What each side chain does when an antibody meets an HNH endonuclease

The target is an HNH endonuclease signature motif containing protein from Enterobacteriaceae; the sequence used may be only one domain of it. HNH proteins typically cut DNA.

Target sequence: MTKTQIELEEVRDRLTICSGYEWEIYPKNNRYIVSEYGEIYTTIGKGRILKPSVMKSGYIRYNLENGHEYIHRIVSFTFWGDQTEDGLEVDHIDRNKSNNHYTNLRWVTRKENCNNRGRRSKK

The binder is an antibody Fv, a heavy-chain and a light-chain variable domain. Residues are counted sequentially along each chain, so the numbers do not follow an antibody numbering scheme. Everything said here about structure and binding was computed, not observed in an experiment.

Starting design, heavy then light chain: VH: EVQLVESGGGLVQPGGSLRLSCAASGFTFSDYYMHWVRQAPGKGLEWVAYINPNDGSTSYADSVKGRFTISADTSKNTAYLQMNSLRAEDTAVYYCARSKDRSPYFFAYWGQGTLVTVSS VL: DIQMTQSPSSLSASVGDRVTITCRASQSIYYYLAWYQQKPGKAPKLLIYSVRHLFSGVPSRFSGSRSGTDFTLTISSLQPEDFATYYCQQNYNILRPATFGQGTKVEIK

Folding the sequences together gives this model.
């Protein structure tokens, strides 16, 4: 049963009020609502917070109804828009793959992304 | 403390050239995007250009493309704006600004500005 | 290019008033929105970045919000030091120019 746009916006607003931080409807699939920290609420059924998977690489991933997707990409699509057509990639500003707050994510050129990886922090 | 100090402004005739400097201190220069933003007298703000000193990448506003060149000398912690073929509409206070963090967005630190007047 | 349309262009208010300034983007800019304050003869100061995050040292009476392509700066209780011109600014794509709104002048009655 697909919820109306008004119903989805009401859920988004309730999540924002209850948590004290921003939630936005996922632009790639409006059945999901994404927090500024990368939590995902599914509106399918009774609704619930999804559990992510941590990959061997250290990246964090969700299994959505339309396939697997990395949390940093989900958050960036939601809060920063999709810039893949311009050849840009999503980068963690502090190089911490577990810090997926949208203010720690940026769309950069491959050249800049490679430079950031070369400056890895050990701590 | 982050400090940005512009210099090189002055009076110049149309068609002339000027080079502005932005001396930076208090941070690792190559880690941050450097921007030039200008403001004509009594008008709003207009972004001009940026440089990423780490890799030399640049971008320009259409109004200055082909006439202005932004550059950086990391050994001197200084960004430059070379302005050629100056026009009356280039008259403005020119600010240099540093990005908030290692992303190119949002201009957290600004210099005092330097006035460029293009008049015959 | 993305145009940022600010309203009002100027306003007068009394100390203690709630002041609201609006910026509309010509297309979706998601959270690529900042607010700046500029006093006469001074450089701009960053107030708010990423729609609603206060920059260091900015008083909590300043707040920002977003509804689609409409962005709002609110001063909950106007103070005498808030006399200034306010600019919104977008930077949606690093390959394209950043743009500013035309400014809103706030005058204290």
């Amino acid at each position: 049963m697909t919820k109306t746009q008004i119903e989805l916006e009401e859920v988004r607003d309730r999540l924002t009020i209850c948590s004290g931080y921003e939630w936005e409807i996922y632009p790639k699939n409006n059945r999901y609502i994404v927090s500024e920290y990368g939590e995902i609420y599914t509106t399918i059924g009774k609704g619930r917070i999804l559990k992510p998977s941590v990959m061997k690489s250290g990246y964090i991933r969700y299994n959505l109804e339309n396939g697997h997707e990395y949390i940093h990409r989900i958050v960036s699509f939601t809060f920063w828009g999709d810039q893949t057509e311009d050849g840009l990639e999503v980068d963690h500003i502090d190089r911490n793959k577990s810090n997926n707050h949208y203010t720690n994510l940026r769309w950069v050129t491959r050249k800049e992304n490679c430079n950031n990886r070369g400056r890895r922090s050990k701590k | 403390e982050v400090q940005l100090v512009e210099s090189g402004g002055g009076l110049v005739q149309p068609g002339g050239s000027l080079r502005l400097s932005c001396a930076a201190s208090g941070f690792t220069f190559s880690d941050y995007y450097m921007h030039w933003v200008r403001q004509a007298p009594g008008k709003g703000l207009e972004w001009v250009a940026y440089i990423n000193p780490n890799d030399g990448s640049t971008s320009y506003a259409d109004s200055v493309k082909g006439r202005f060149t932004i550059s950086a000398d990391t050994s001197k912690n200084t960004a430059y704006l070379q302005m050629n073929s100056l026009r009356a509409e280039d008259t403005a206070v020119y600010y240099c600004a540093r990005s908030k963090d290692r992303s190119p967005y949002f201009f957290a630190y600004w210099g005092q500005g330097t006035l460029v007047t293009v008049s015959s | 290019d993305i145009q940022m349309t600010q309203s009002p262009s100027s306003l007068s208010a009394s100390v203690g008033d709630r002041v609201t300034i609006t910026c509309r983007a010509s297309q979706s800019i998601y959270y690529y929105l900042a607010w700046y304050q500029q006093k006469p003869g001074k450089a701009p100061k960053l107030l708010i970045y990423s729609v609603r995050h206060l920059f260091s040292g900015v008083p909590s009476r300043f707040s920002g919000s977003r509804s689609g392509t409409d962005f709002t700066l609110t001063i909950s209780s106007l103070q005498p030091e808030d006399f200034a011109t306010y600019y919104c600014q977008q930077n949606y794509n690093i390959l394209r120019p950043a743009t500013f709104g035309q400014g809103t002048k706030v005058e204290i009655k």

In the starting model, the heavy chain faced a target helix and the strand beside it. Heavy-chain Asp31 paired with target Arg119, Tyr33 and Asn52 hydrogen-bonded to Glu112, and Arg102 reached Ile93 and Asn116. The light chain covered target Phe79, Trp80 and Tyr102 with three neighboring tyrosines, 30 to 32. Its Arg52 and Arg66 met acidic residues Glu22, Glu36 and Glu24, while Tyr92, Asn93 and Ile94 lay along the loop from Gln83 to Leu88. This design was the first baseline.

The first trial combined four mutations: heavy-chain tyrosine 33 to valine and arginine 102 to serine, with light-chain tyrosine 31 to phenylalanine and tyrosine 92 to asparagine. Tyr33 had contacted Glu112; Arg102 had touched Ile93 and Asn116; Tyr31 had hydrogen-bonded to Glu22 and Glu24; Tyr92 had held Gln83 through its backbone. Binding to the target under these four mutations was predicted to be about the same, so the baseline stood. Val33 lost its contact, but Phe31 still covered Phe79, Trp80 and Tyr102, and Asn92 kept the backbone bond. The retained aromatic ring may have helped offset the lost polar contacts.

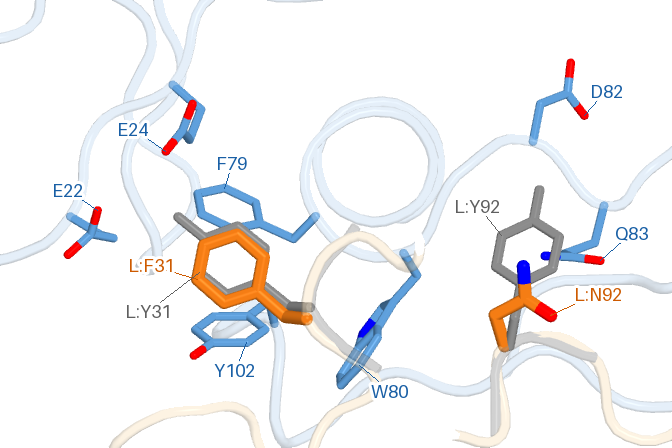
Light-chain tyrosine 31 to phenylalanine and tyrosine 92 to asparagine, old side chains gray and new ones orange, near target Glu22, Phe79, Trp80, Gln83 and Tyr102 in blue. Only one of the repeated predictions is pictured each time, with dashes for its possible hydrogen bonds; the description keeps to bonds found in a majority of the models.

The next trial made one mutation, light-chain histidine 53 to tyrosine. His53 had hydrogen-bonded to target Tyr102 and rested against Thr103. The binder bearing tyrosine was predicted to outperform the baseline, and the mutation was carried forward. Tyr53 hydrogen-bonded to Glu36 and His101 and lay against His101, Tyr102 and Thr103. A larger aromatic side chain with a polar hydroxyl probably suits this mixed patch.

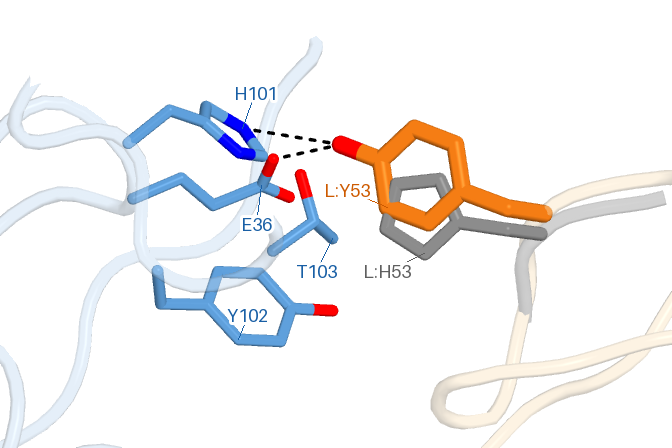
Light-chain histidine 53 to tyrosine, near target Glu36, His101, Tyr102 and Thr103.

Four mutations followed: heavy-chain aspartate 31 to glycine and asparagine 52 to lysine, with light-chain tyrosine 31 to asparagine and asparagine 93 to tyrosine. In the new baseline Asp31 had no lasting contact, Asn52 bonded to Glu112, light-chain Tyr31 covered Phe79, Trp80 and Tyr102, and Asn93 bonded to Gln83 and Asp86. There is reason to expect that this set makes binding much weaker, and the baseline stood. The model could not place the complex reliably, so new contacts cannot be read. Losing the Tyr31 ring is one plausible cause, but the four were not separated.

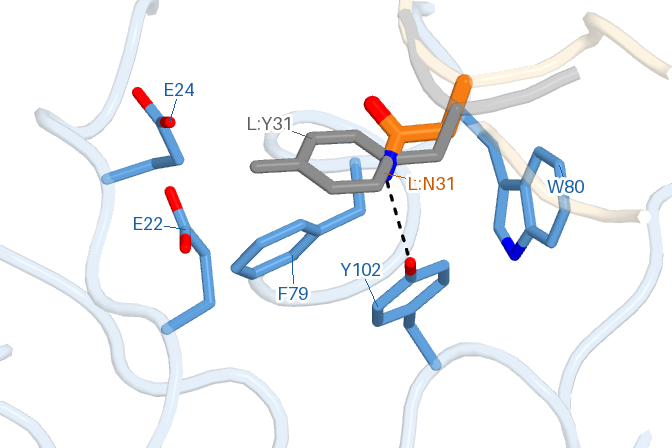
Light-chain tyrosine 31 to asparagine, near target Glu22, Glu24, Phe79, Trp80 and Tyr102.

Another four-part trial changed heavy-chain tyrosine 33 to methionine and light-chain tyrosine 31 to proline, tyrosine 92 to phenylalanine and isoleucine 94 to lysine. Tyr33 had only brushed Arg106, Val108 and Glu112; Tyr31 had its broad aromatic contact; Tyr92 held Gln83 by its backbone; Ile94 rested on Leu88. Binding to the target under this set was predicted to be badly impaired, and none of it was kept. Again there was no trustworthy placement. Proline removes Tyr31's aromatic ring and lysine puts a charge where Ile94 met a greasy leucine; either could have contributed.

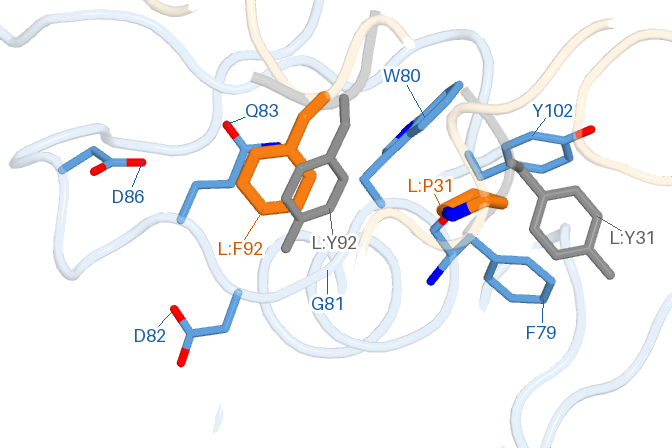
Light-chain tyrosine 31 to proline and tyrosine 92 to phenylalanine, near target Phe79, Trp80, Gln83 and Tyr102.

A single mutation came next, light-chain tyrosine 32 to arginine. Tyr32 had packed against Trp80 and hydrogen-bonded to its backbone. The binder bearing arginine was predicted to perform much like the baseline, which stayed unchanged. Arg32 reproduced both contacts. Nearby, Tyr31 gained a bond to Glu22 but lost its packing on Trp80. Arginine is long and polar enough to do both of tyrosine's jobs here, which probably explains the even result.

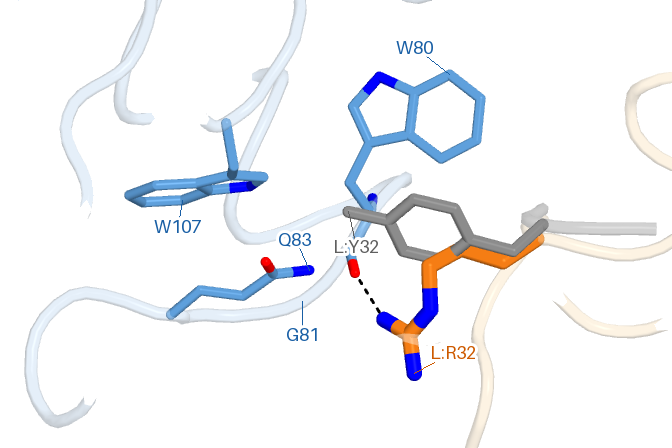
Light-chain tyrosine 32 to arginine, near target Trp80, Gly81, Gln83 and Trp107.

Four mutations were then combined: heavy-chain arginine 102 to tyrosine, with light-chain tyrosine 30 to serine, tyrosine 31 to glutamine and serine 50 to valine. Arg102 had touched Ile93 and Asn116 while crowding the like-charged Arg95 and Arg106. Tyr30 covered Phe79, Trp80 and Gly81, Tyr31 covered the same aromatic patch, and Ser50 met Tyr102. There is reason to expect that this set makes binding much weaker, and it was dropped. No dependable new contacts were modelled. Two aromatic rings had left the patch around Trp80, a likely but unisolated cost.

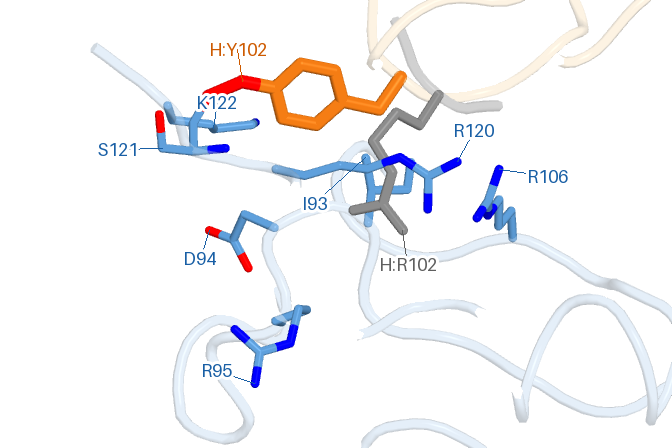
Heavy-chain arginine 102 to tyrosine, near target Ile93, Arg95 and Arg106.

Heavy-chain serine 103 to methionine was tried alone. Ser103 had rested against target Arg106. Binding to the target under this mutation was predicted to be impaired, and serine stayed. Met103 turned to Trp80, Ile93 and Thr103, while neighboring Tyr105 lost its packing on Arg106. Methionine looks well matched to a tryptophan and an isoleucine, so the contacts do not clearly explain the decline.

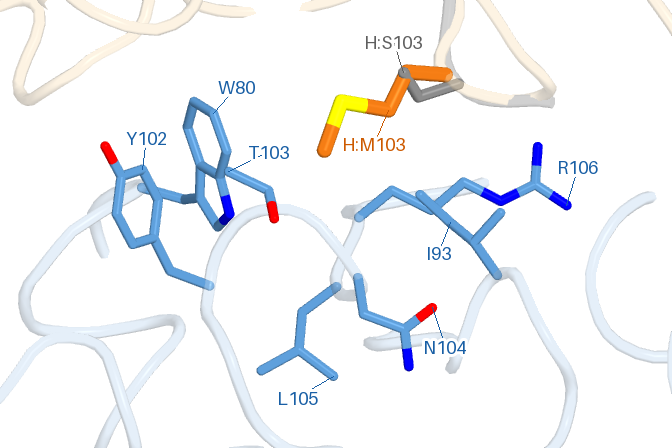
Heavy-chain serine 103 to methionine, near target Trp80, Ile93, Thr103 and Arg106.

The same methionine returned in company: heavy-chain serine 30 to phenylalanine and serine 103 to methionine, with light-chain tyrosine 32 to arginine and asparagine 91 to glutamine. Ser103 had met Arg106 and Tyr32 had met Trp80; Ser30 and Asn91 had no steady target contact. The binder bearing all four was predicted to outperform the baseline, and all four were carried forward. Met103 and Arg32 made the contacts seen when each was tried alone, while Phe30 and Gln91 still made none that lasted. The contacts therefore do not show why the group succeeded where methionine alone had not.

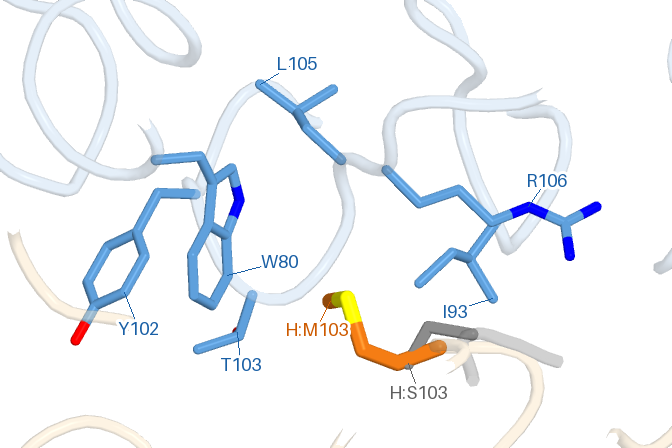
Heavy-chain serine 103 to methionine in the four-mutation design, near target Trp80, Ile93, Thr103 and Arg106.

Light-chain serine 50 to tyrosine was a single mutation. Ser50 had sat against target Tyr102. There is reason to expect that tyrosine makes binding much weaker, so serine remained. Tyr50 shifted to Trp80 and Thr103. Across the interface, heavy-chain Tyr33 lost its bond to Glu112 and Asp55 its bond to Thr109. The likeliest reason is size: the bulkier side chain may have disturbed contacts elsewhere.

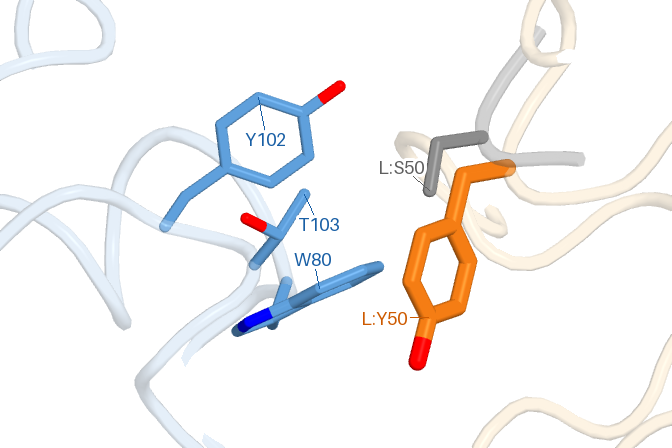
Light-chain serine 50 to tyrosine, near target Trp80, Tyr102 and Thr103.

Light-chain asparagine 93 to aspartate was also tested alone. Asn93 had hydrogen-bonded to Gln83 and Asp86 and packed against Leu88. Binding to the target under this mutation was predicted to be badly impaired, and asparagine stayed. Asp93 still bonded to Gln83 but now set a negative charge near the negative Asp86. That repulsion is a probable cause.

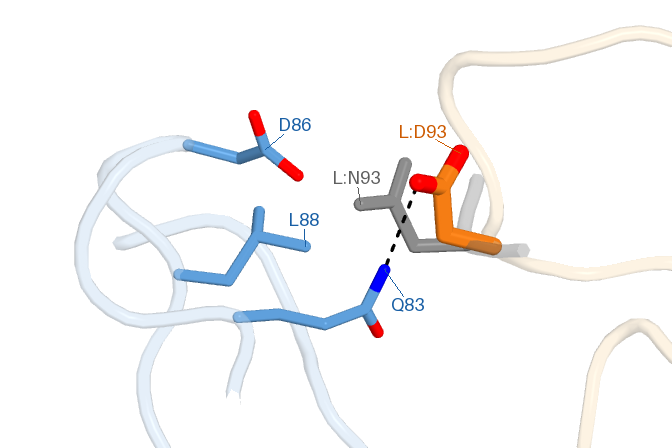
Light-chain asparagine 93 to aspartate, near target Gln83, Asp86 and Leu88.

Three light-chain mutations came together: tyrosine 30 to serine, arginine 32 to valine and arginine 96 to tryptophan. Tyr30 had covered Phe79, Trp80 and Gly81, Arg32 had engaged Trp80, and Arg96 had formed a salt bridge with Asp86. The binder bearing these was predicted to fall far short of the baseline, which held. Ser30 and Val32 still touched Trp80, but Val32 lost its hydrogen bond and Trp96 made no steady contact. The lost charge pair with Asp86 may account for part of the drop.

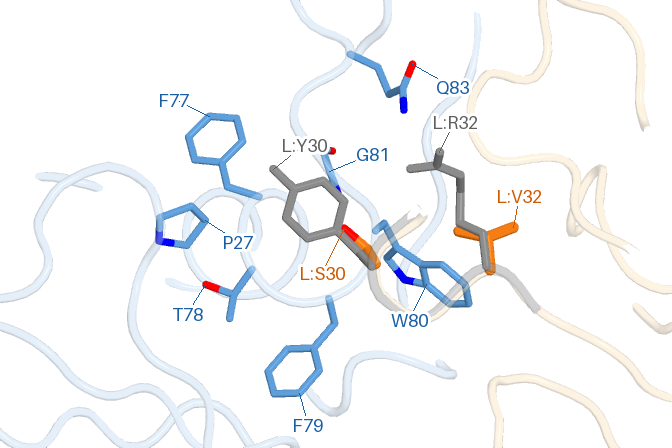
Light-chain tyrosine 30 to serine and arginine 32 to valine, near target Phe79, Trp80, Gly81 and Gln83.

Three heavy-chain mutations followed: asparagine 54 to aspartate, arginine 102 to glycine and methionine 103 back to serine. Asn54 had met Glu112 and Asn115, Arg102 had packed on Ile93 and Arg106, and Met103 had covered Trp80, Ile93 and Thr103. There is reason to expect that this set makes binding weaker, and the baseline stood. Asp54 gained a salt bridge with Arg119, but Gly102 kept only a backbone bond and Ser103 returned to Arg106. The new charge pair apparently did not make up for the lost packing.

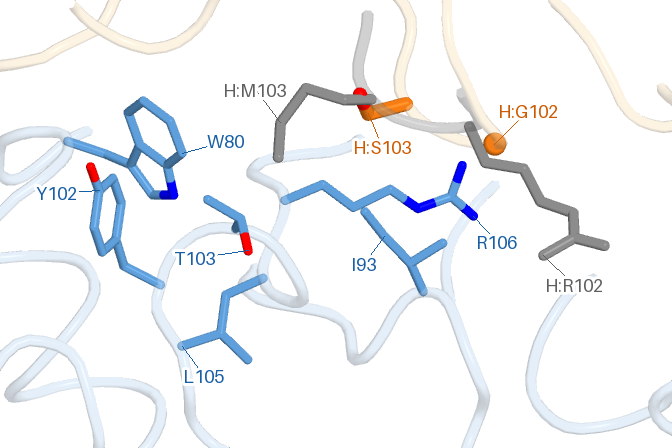
Heavy-chain methionine 103 to serine and arginine 102 to glycine, near target Trp80, Ile93, Thr103 and Arg106.

The next set was heavy-chain aspartate 55 to glutamine and phenylalanine 106 to methionine, with light-chain tyrosine 30 to threonine. Asp55 had bonded to Thr109 and lain along Lys111, close to the like-charged Glu112; Phe106 had packed on Trp80; Tyr30 had covered Phe79, Trp80 and Gly81. Binding to the target under this set was predicted to be badly impaired, and it was set aside. The new complex had no reliable placement. Two aromatic side chains had been removed from around Trp80, a plausible cause that this trial cannot isolate.

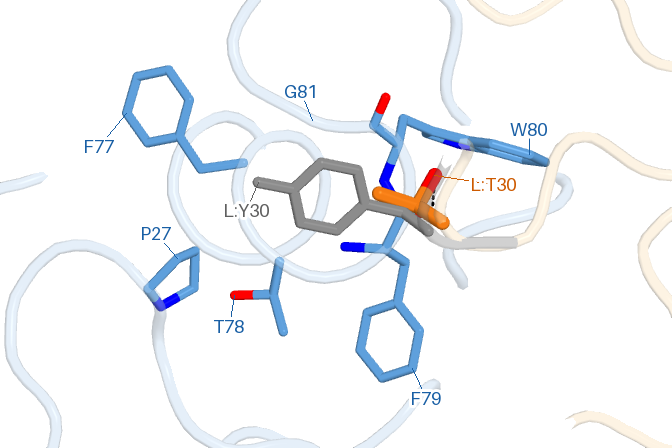
Light-chain tyrosine 30 to threonine, near target Pro27, Phe79, Trp80 and Gly81.

Heavy-chain aspartate 55 to tyrosine was then joined by light-chain tyrosine 92 to leucine and asparagine 93 to alanine. Asp55 had the contacts just described, Tyr92 had bonded to the backbone of Asp82 and held Gln83, and Asn93 had bonded to Gln83 and Asp86. The binder bearing this trio was predicted to fall far behind the baseline, which stood. Tyr55 packed well on Lys111, Glu112 and Asn115, but Leu92 kept only its backbone bond and Ala93 only grazed Gln83 and Asp86. The lost light-chain hydrogen bonds may have mattered more than the gain at 55.

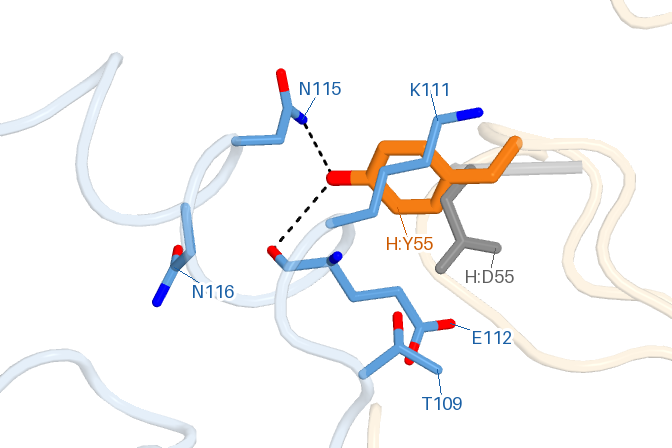
Heavy-chain aspartate 55 to tyrosine, near target Thr109, Lys111, Glu112 and Asn115.

Three more mutations were combined: heavy-chain lysine 100 to leucine, with light-chain isoleucine 29 to valine and tyrosine 53 to arginine. Lys100 and Ile29 had no steady target contact; Tyr53 had bonded to Glu36 and packed on His101, Tyr102 and Thr103. There is reason to expect that this trio makes binding stronger, and all three were carried forward. Arg53 formed a salt bridge with Glu36, bonded to His101 and Tyr102, and stayed against Thr103. Leu100 and Val29 still touched nothing steadily. Opposite charges at 53 and Glu36 are the likeliest source of the gain, though 53 was not tested alone.

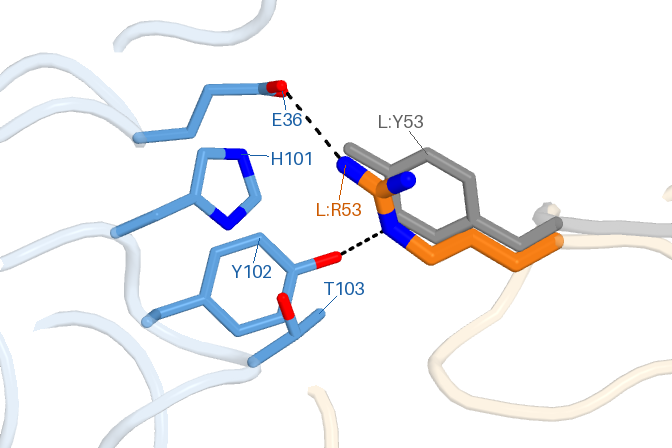
Light-chain tyrosine 53 to arginine, near target Glu36, His101, Tyr102 and Thr103.

Four mutations came next: heavy-chain tyrosine 33 to tryptophan and tyrosine 105 to leucine, with light-chain arginine 52 to lysine and arginine 96 to leucine. Tyr33 had bonded to Arg106 and Glu112, Tyr105 had packed on Trp80, and Arg52 and Arg96 had paired with Glu22 and Asp86. Binding to the target under this set was predicted to be impaired, and the baseline stayed. Leu105 and Lys52 kept the old contacts, but Trp33 lost the hydrogen bonds and Leu96 lost the salt bridge. Those polar losses are the probable reason.

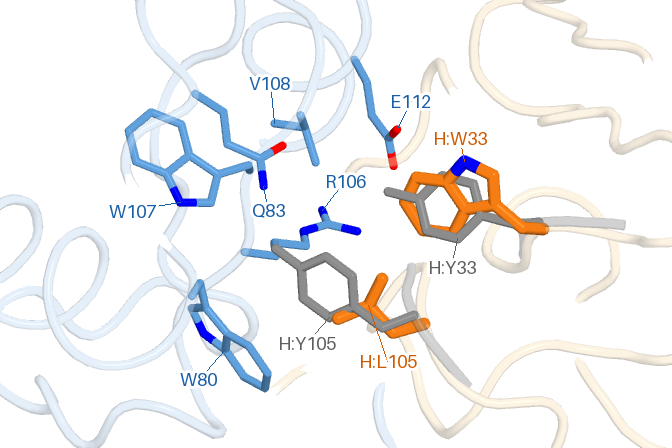
Heavy-chain tyrosine 33 to tryptophan and tyrosine 105 to leucine, near target Trp80, Arg106, Val108 and Glu112.

The last trial joined heavy-chain tyrosine 32 to arginine and asparagine 54 to histidine with light-chain tyrosine 92 to tryptophan. Tyr32 had only grazed Lys123, Asn54 had met Glu112 and Asn115, and Tyr92 had reached Asp82 and Gln83. The binder bearing these was predicted to perform about as well as the baseline, so none was adopted. Arg32 hovered near Ser121 and Lys122, His54 still packed on Asn115, and Trp92 kept the backbone bond to Gln83. The retained contacts may be the ones that count.

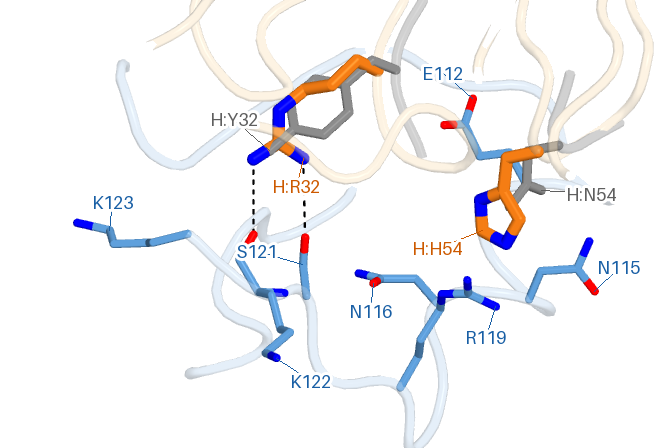
Heavy-chain asparagine 54 to histidine and tyrosine 32 to arginine, near target Glu112, Asn115, Ser121, Lys122 and Lys123.

The best design was therefore the one reached with light-chain Arg53, predicted to bind far better than the starting design. It carries heavy-chain Phe30, Leu100 and Met103 and light-chain Val29, Arg32, Arg53 and Gln91.

Final design, heavy then light chain: VH: EVQLVESGGGLVQPGGSLRLSCAASGFTFFDYYMHWVRQAPGKGLEWVAYINPNDGSTSYADSVKGRFTISADTSKNTAYLQMNSLRAEDTAVYYCARSLDRMPYFFAYWGQGTLVTVSS VL: DIQMTQSPSSLSASVGDRVTITCRASQSVYYRLAWYQQKPGKAPKLLIYSVRRLFSGVPSRFSGSRSGTDFTLTISSLQPEDFATYYCQQQYNILRPATFGQGTKVEIK

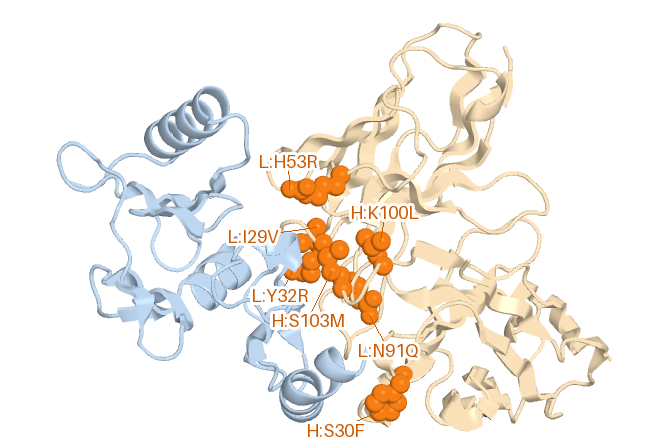
The whole final complex, target pale blue and binder pale orange, with the side chains that differ from the start as orange spheres.

What does this target want from a binder? The predictions favor an aromatic cover over Phe79, Trp80 and Tyr102. Light-chain Tyr30 and Tyr31 supply much of it: phenylalanine at 31 was tolerated, whereas every set with a small, polar or proline replacement at either position fell far behind, always alongside other mutations. At light-chain 32, tyrosine and arginine served equally well.

They also favor positive charge facing the target's acids. Light-chain Arg53 suits Glu36, with tyrosine the next best choice and histidine behind it. Arg96 appears worth keeping opposite Asp86, since both sets that lost it declined. Light-chain 93 wants a neutral, hydrogen-bonding asparagine; aspartate there was costly by itself. Light-chain 50 should stay small, as tyrosine alone was also costly.

On the heavy chain, the advice is softer. Tyr33 and Asn54 make polar contacts with the helix around Glu112 and Asn115, yet some replacements there were tolerated. Asp55 is best left alone, as both sets that changed it did far worse. Met103 covers Trp80 but paid off only in company, so it should be judged together with its partners.